The starting design is a helical minibinder of 89 residues, modelled against an archease domain-containing protein from a Candidatus Rokubacteria bacterium.

Target sequence: MPARVRRPRVSQASDEGFRYLDVAADVGVEAWAPDLPGCFRQALRGLFSLIVPLDSVRPVETRELAAQGEPLDALLVQWLNEAIYLHDIEGFVLHDLELPEVGPARVHALLRGEAVDPTRHPRGLLVKAATFHDLALVQEPGRVTARVILDI

Starting binder sequence: SIERAVKMVLRVLALWQASGEPLEEVFRRVFEMRREEGEFRDGEEIAREARERREEIVREAREFFRQRGREVSDEDFELVFRLLEEALR

Structure prediction before any mutation:
């Protein structure tokens, strides 16, 4: 049997979480939460879960992540691209983060994690960028949902 | 080492462009977090290498940003290097 592509754990059937969508040769992240900060958090967790399982990461280092942009769906794309840059520069991988501070044109959070360690972290996917393709951000009473297609 | 100086310069500049906050404030926050995490135990050596090999570090950092469609001015590089050298003394 060919080796199966390992999918990270996802959060389903709850008021917050994320899941993956196969889009041709790329991967989509769909994230949801009761509010906008929670949705941004879940989208970021979804991105980093593709790189390294979150539960394999020790929360021993703190990194600031910030982005600017509008409207809010474009801000989400910038947010995820800044995370990709952080990983590119420092090899940072995520354990978790507190709720981001999300404004109409900016977002900020403190991330907890560490530099990737090949002896402890299973190799995941290379993520090149978050894209505007098929981008969605839907705000409803008590629920915010986002979809971002990642270039792998 | 020179690799640590390059990574610090890259991170500060990237976060500064992303946040829209003043460069000195961004530098201070990044540096203080890294110092608390033990990153700069050999700070005098790193500061000396940053001073002595600055052109090489700037060239590497500028190429990193150019590959990603970003630009950084000479004045901004000068400020980041000055802040790094002062903080590592």
């Amino acid at each position: 049997m060919p080796a199966r592509v390992r999918r990270p754990r996802v959060s389903q059937a709850s008021d917050e979480g994320f899941r993956y969508l196969d889009v041709a040769a790329d991967v989509g992240v769909e994230a949801w939460a009761p509010d906008l900060p929670g949705c941004f958090r879940q989208a970021l967790r979804g991105l980093f879960s593709l790189i390294v399982p979150l539960d394999s990461v020790r929360p021993v280092e703190t990194r600031e992540l910030a982005a600017q942009g509008e409207p809010l769906d474009a801000l989400l794309v910038q947010w995820l691209n800044e995370a990709i840059y952080l990983h590119d520069i420092e090899g940072f991988v995520l354990h978790d983060l507190e709720l981001p501070e999300v404004g109409p044109a900016r977002v900020h959070a403190l991330l907890r994690g560490e530099a990737v360690d090949p002896t402890r972290h299973p190799r995941g996917l290379l993520v090149k960028a978050a894209t505007f393709h098929d981008l969605a951000l839907v705000q409803e009473p008590g629920r915010v949902t986002a979809r971002v297609i990642l270039d792998i | 080492s020179i690799e640590r100086a390059v990574k610090m310069v890259l991170r500060v500049l990237a976060l500064w462009q992303a946040s829209g906050e003043p460069l000195e404030e961004v530098f201070r926050r990044v540096f203080e977090m890294r110092r608390e995490e033990g990153e700069f135990r050999d700070g005098e050596e790193i500061a000396r290498e940053a001073r002595e090999r600055r052109e090489e570090i700037v060239r590497e950092a500028r190429e990193f940003f150019r590959q990603r469609g970003r630009e950084v001015s000479d004045e901004d590089f000068e400020l980041v290097f000055r802040l790094l050298e002062e903080a590592l003394r």

The binder lies across a strand and a helix of the target. On the strand side, its Arg29 and Glu37 form salt bridges with target Glu64 and Arg63. On the helix side, its Leu10 and Phe64 rest against target Ile89, while its Arg11, Arg34, Arg68 and Arg70 pair with acidic side chains.

All structures and binding outcomes here are computed, and none has been measured. Each step makes replacements in the baseline, the best design so far.

Will the target be bound less tightly after R11K+A18G?

Prediction: Yes, far less tightly. The variant finds no reliable binding position. In the baseline, binder Arg11 hydrogen-bonds to the backbone of target Glu64, lies against Leu86 and forms a salt bridge with Glu90. Lysine keeps the charge but offers fewer hydrogen-bond donors. Binder Ala18 touches target Glu82 and bonds through its backbone to Gln68, and glycine may loosen that end of the first helix. Either replacement could be responsible.

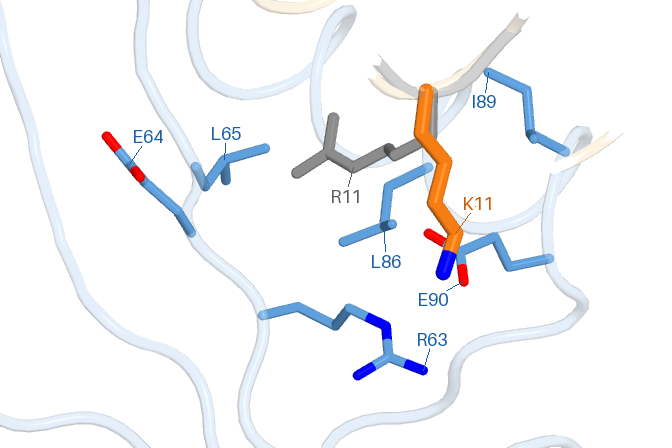
R11K overlaid on the baseline pose near target Glu64, Leu86 and Glu90, with the old side chain gray, the new one orange and target residues blue. Each close-up shows one of several predicted models, with close polar atoms joined by dashes; a bond that most other predictions lack is treated as absent in the text.

Would E21K+R70H be considered an affinity-maturing change?

Prediction: No, it erodes affinity severely. Binder Glu21 sits in a loop near the like-charged target Glu64, so lysine looks reasonable there. However, binder Arg70 bridges to target Glu82 and leans on Tyr85, a job that a shorter, mostly neutral histidine may not manage. With no dependable model of the complex, the two effects cannot be separated.

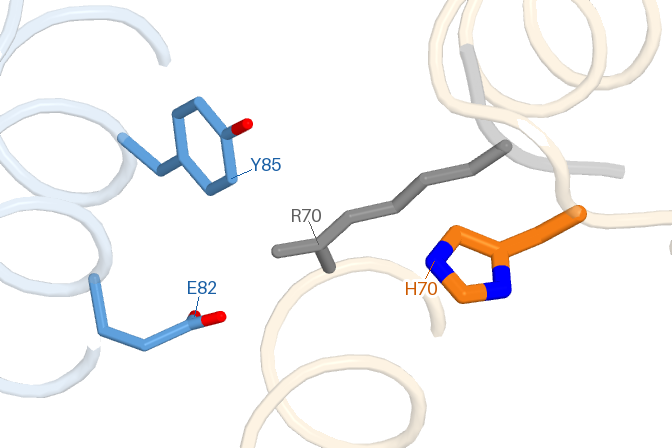
R70H overlaid on the baseline pose beside target Glu82 and Tyr85.

Which binds the target more tightly, the R11V+E37D variant or the baseline?

Prediction: The baseline, by a wide margin. The variant's placement is uncertain. Valine cannot supply binder Arg11's salt bridge to target Glu90. Binder Glu37, in the second helix, pairs with target Arg63 and hydrogen-bonds to the Thr62 backbone, and aspartate offers the same charge with less reach.

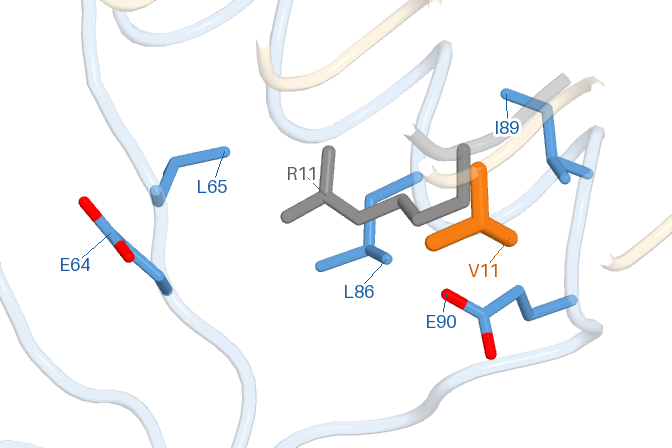
R11V overlaid on the baseline pose near target Glu64, Leu86 and Glu90.

Is there any binding penalty from A18R+R68H?

Prediction: Yes, a heavy one. No convincing bound arrangement emerges. Binder Ala18 comes close enough to target Gln68 for backbone hydrogen bonding, which may leave little room for arginine. In the third helix, binder Arg68 lies along target Tyr85 and pairs with Asp88, and histidine probably lacks the length and charge to do both.

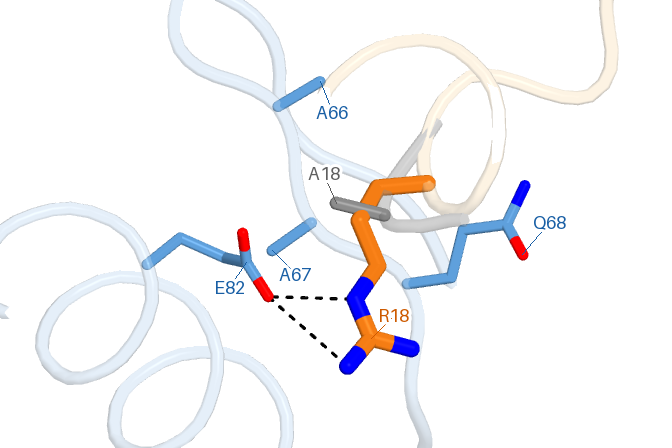
A18R near target Ala66, Ala67, Gln68 and Glu82.

How would K7Y+R29N change the binder's engagement with the target?

Prediction: It weakens engagement greatly. The model cannot settle on a placement. Binder Lys7 only grazes target Ile89, whereas binder Arg29 has a salt bridge to target Glu64 that neutral asparagine cannot make. That loss is a plausible cause, though the bulky tyrosine may contribute.

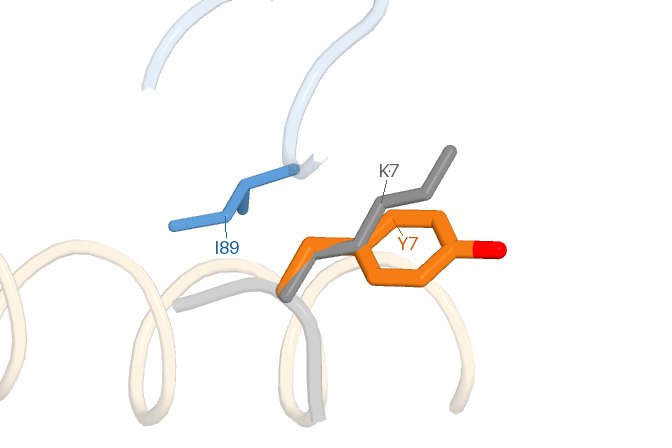
K7Y overlaid on the baseline pose beside target Ile89.

Is K7L+L15H worth making?

Prediction: Probably not, as binding falls sharply. Leucine at binder position 7 might seem a good partner for the hydrophobic target Ile89, but no trustworthy complex appears to test that idea. Binder Leu15 fits against target Glu64, and a polar histidine ring may suit that space poorly.

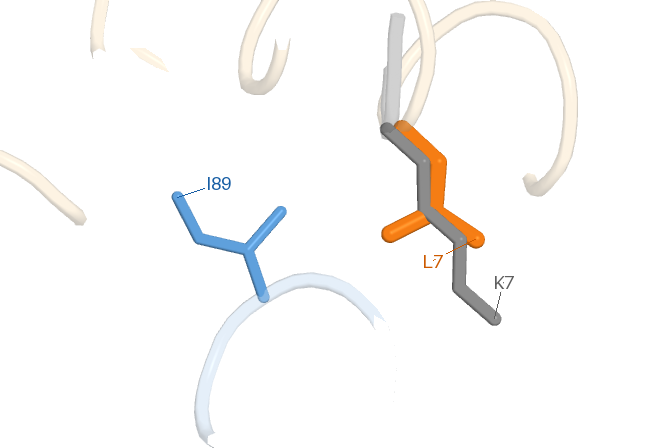
K7L overlaid on the baseline pose beside target Ile89.

Does A5L+L79E leave the target less tightly bound?

Prediction: No, more tightly. Binder positions 5 and 79, in the first and fourth helices, make no lasting contact with the target before or after. Elsewhere, binder Phe64 gains a contact with target Asp88. The replacements may subtly adjust how the helices sit, but the contacts do not really explain the gain. Both carry forward into the new baseline.

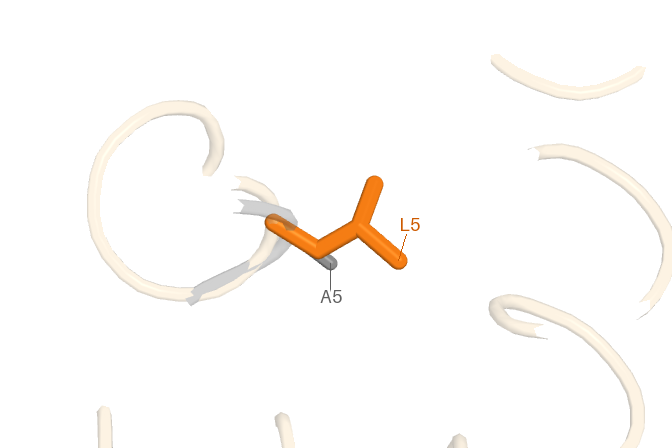
A5L, with no target residue close enough to be drawn.

Would A18V+F64Y mature the binder's affinity?

Prediction: No, it erodes affinity badly. The variant has no well-defined position on the target. Branched valine is less suited to a helix than binder Ala18 and may crowd the approach to target Gln68. Tyrosine adds a hydroxyl to binder Phe64, whose ring lies against target Asp88 and Ile89, where there may be no room for it.

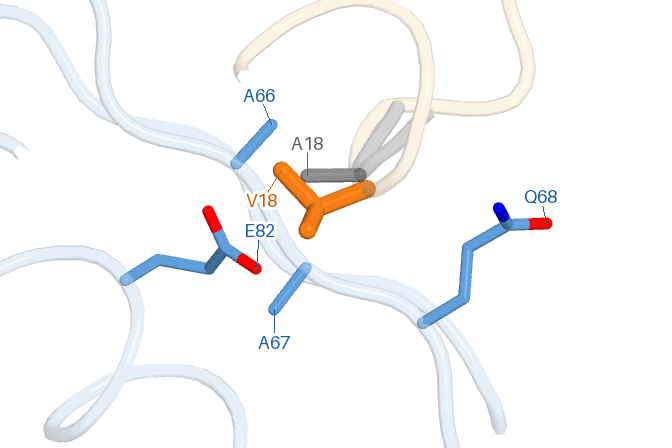
A18V overlaid on the baseline pose near target Ala66, Ala67, Gln68 and Glu82.

Between the A50V+F65I variant and the baseline, which holds the target more tightly?

Prediction: The baseline, by far. Neither of these third-helix positions touches the target consistently beforehand. Afterwards, binder Val50 remains out of contact and Ile65 just brushes target Tyr85. Binder Ala18 loses a backbone hydrogen bond to target Gln68, and binder Arg34 no longer lies against target Arg63. This suggests an indirect shift in how the binder sits.

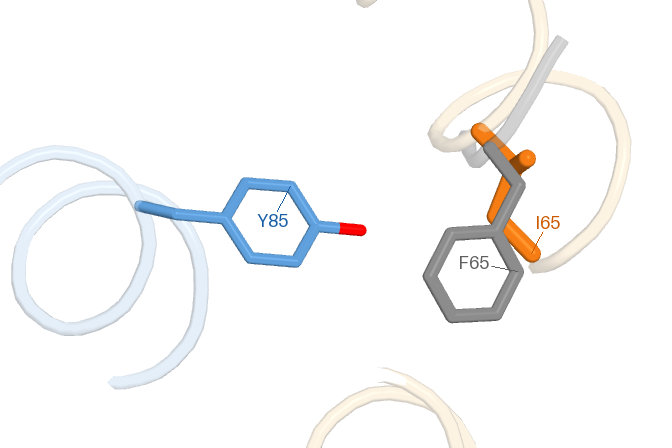
F65I beside target Tyr85.

Does L10H+R70M carry a binding penalty?

Prediction: Yes, a large one. The bound position becomes unreliable. Histidine puts a polar ring where binder Leu10 meets the hydrophobic target Ile89. Methionine at binder position 70 could still lean on target Tyr85, but it cannot keep the arginine's salt bridge to Glu82.

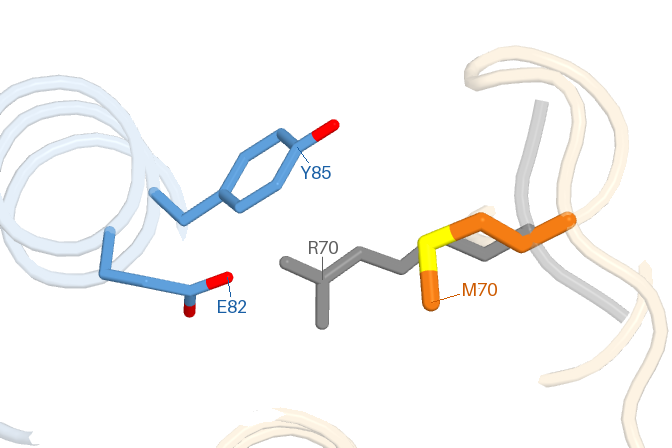
R70M overlaid on the baseline pose beside target Glu82 and Tyr85.

What does L15N+R34K do to engagement with the target?

Prediction: It weakens engagement drastically. No credible complex results. Asparagine removes much of the nonpolar surface that binder Leu15 sets against target Glu64. Binder Arg34 pairs with target Glu90 but also presses against the like-charged Arg63. Since lysine keeps that charge, suspicion leans toward position 15, without proof.

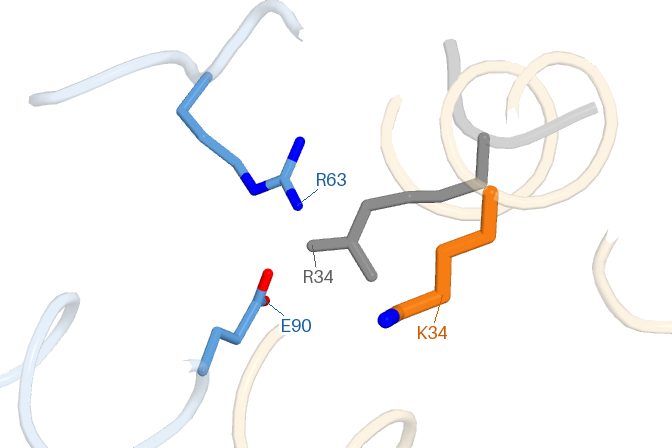
R34K near target Arg63 and Glu90.

Would G20L+R68M be worth it?

Prediction: Probably not, since binding drops steeply. The variant cannot be placed with any certainty. Binder Gly20 skims target Gln68 from a loop that may need glycine's flexibility. Binder Arg68 now has a backbone hydrogen bond with target Tyr85, besides lying along it and pairing with Asp88. Methionine keeps much of the length but gives up the charge.

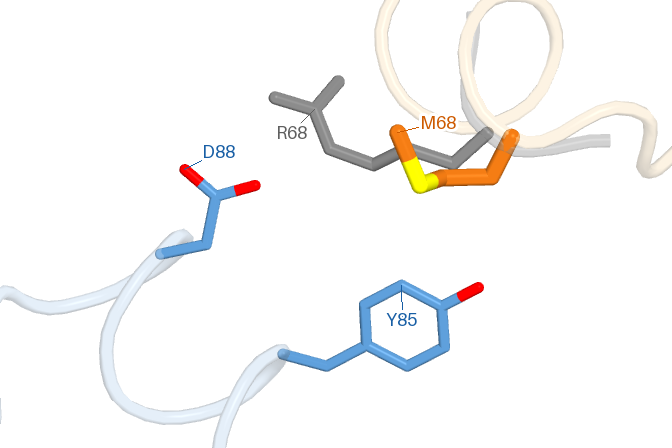
R68M overlaid on the baseline pose beside target Tyr85 and Asp88.

Will L10V+E37D loosen the binder's hold on the target?

Prediction: Yes, considerably. Binder Val10 still touches target Ile89, and binder Asp37 keeps the salt bridge to target Arg63. However, the shorter acid loses the hydrogen bond to the target's Thr62 backbone and sits near the like-charged Glu61. Binder Met33 also loses contact with Thr62. Reach at position 37 appears to matter, though the smaller valine may share the blame.

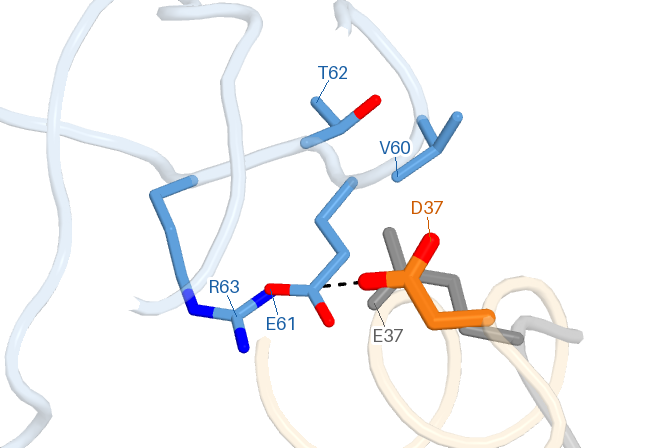
E37D beside target Val60, Glu61, Thr62 and Arg63.

Does L10K+R34M count as affinity maturation?

Prediction: No, it erodes affinity substantially. Binder Lys10 still meets target Ile89, but brings a charge to a hydrophobic contact. Binder Met34 gives up the arginine's contacts with target Arg63 and Glu90. Binder Arg11 moves against Arg63, losing its hold on the target's Glu64 backbone and Leu86. A new backbone hydrogen bond between binder Gln17 and target Gln68 evidently does not compensate.

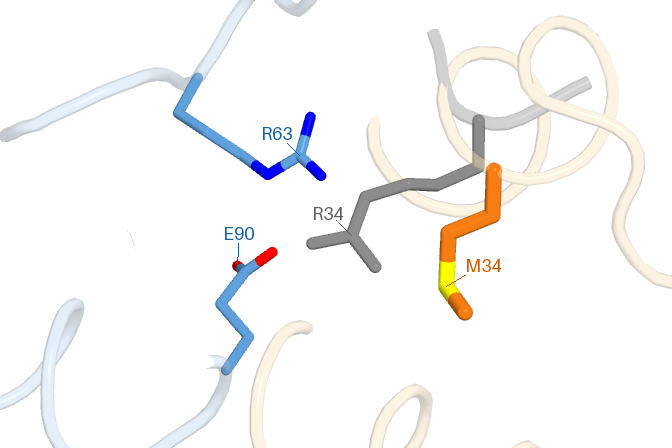
R34M near target Arg63 and Glu90.

Compare the R34M+F65I variant with the baseline: which binds more tightly?

Prediction: The variant does. Binder Met34 has no lasting target contact, so both the salt bridge to Glu90 and this position's likely repulsion from Arg63 disappear. Binder Ile65 lightly touches target Tyr85. Binder Lys7 and Arg29 gain packing against target Glu90 and Glu64 respectively, and binder Glu21 no longer sits near Glu64. Binder Arg11 again gives up its Glu64 backbone bond and Leu86 contact and approaches Arg63.

Both replacements carry forward, and neither can be credited alone. Each has already appeared in a much poorer variant, which points to L10K and A50V as the likelier problems there, although effects may depend on the pairing.

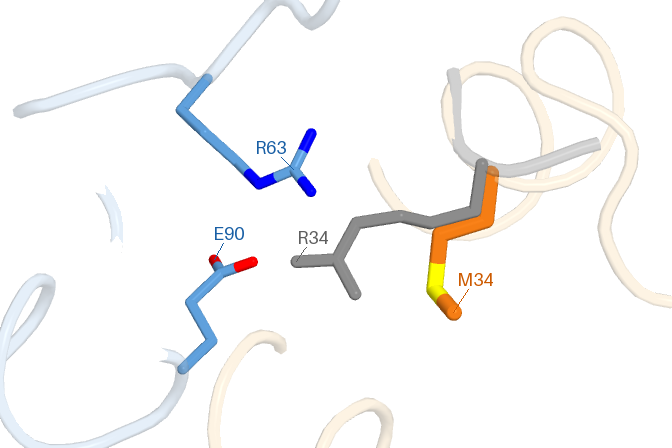
R34M near target Arg63 and Glu90.

The best design overall carries A5L+R34M+F65I+L79E. Its interface is modelled with confidence, and it is predicted to bind far better than the starting design.

Final binder sequence: SIERLVKMVLRVLALWQASGEPLEEVFRRVFEMMREEGEFRDGEEIAREARERREEIVREAREFIRQRGREVSDEDFEEVFRLLEEALR

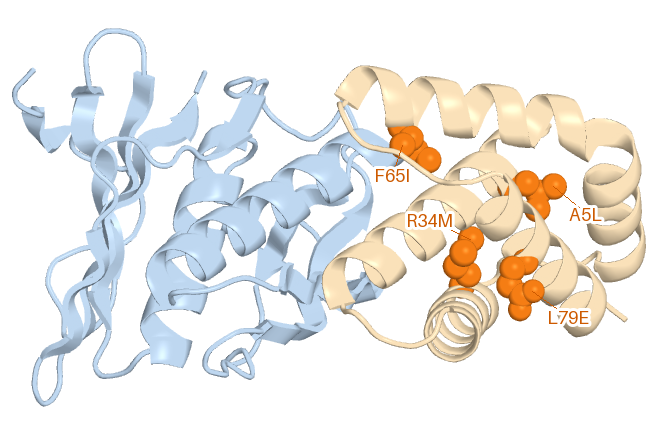
The final complex, with the target pale blue, the binder pale orange and side chains that differ from the start as orange spheres.

For this target, the predictions favor hydrophobic packing flanked by long charged side chains. On the target's helix, Ile89 suits binder Leu10 and Phe64, while Glu90, Asp88 and Glu82 pair with binder Arg11, Arg68 and Arg70. Binder Ala14, Phe64, Arg68 and Arg70 also cover target Tyr85. On the target's strand, Glu64 takes a salt bridge from binder Arg29 and packing from Leu15 and Met33, while Arg63 and the Thr62 backbone suit the full reach of binder Glu37. Alanine at binder position 18 allows a close backbone approach to target Gln68.

The predictions argue against shortening or neutralizing those charged side chains, making binder positions 10 or 15 polar, and moving away from Ala18 or Phe64. Because the replacements come in pairs, each warning is an inference. Binder Arg34's salt bridge appears dispensable, and the predicted gains come from replacements that end up with little or no target contact, leaving the main contact residues in place.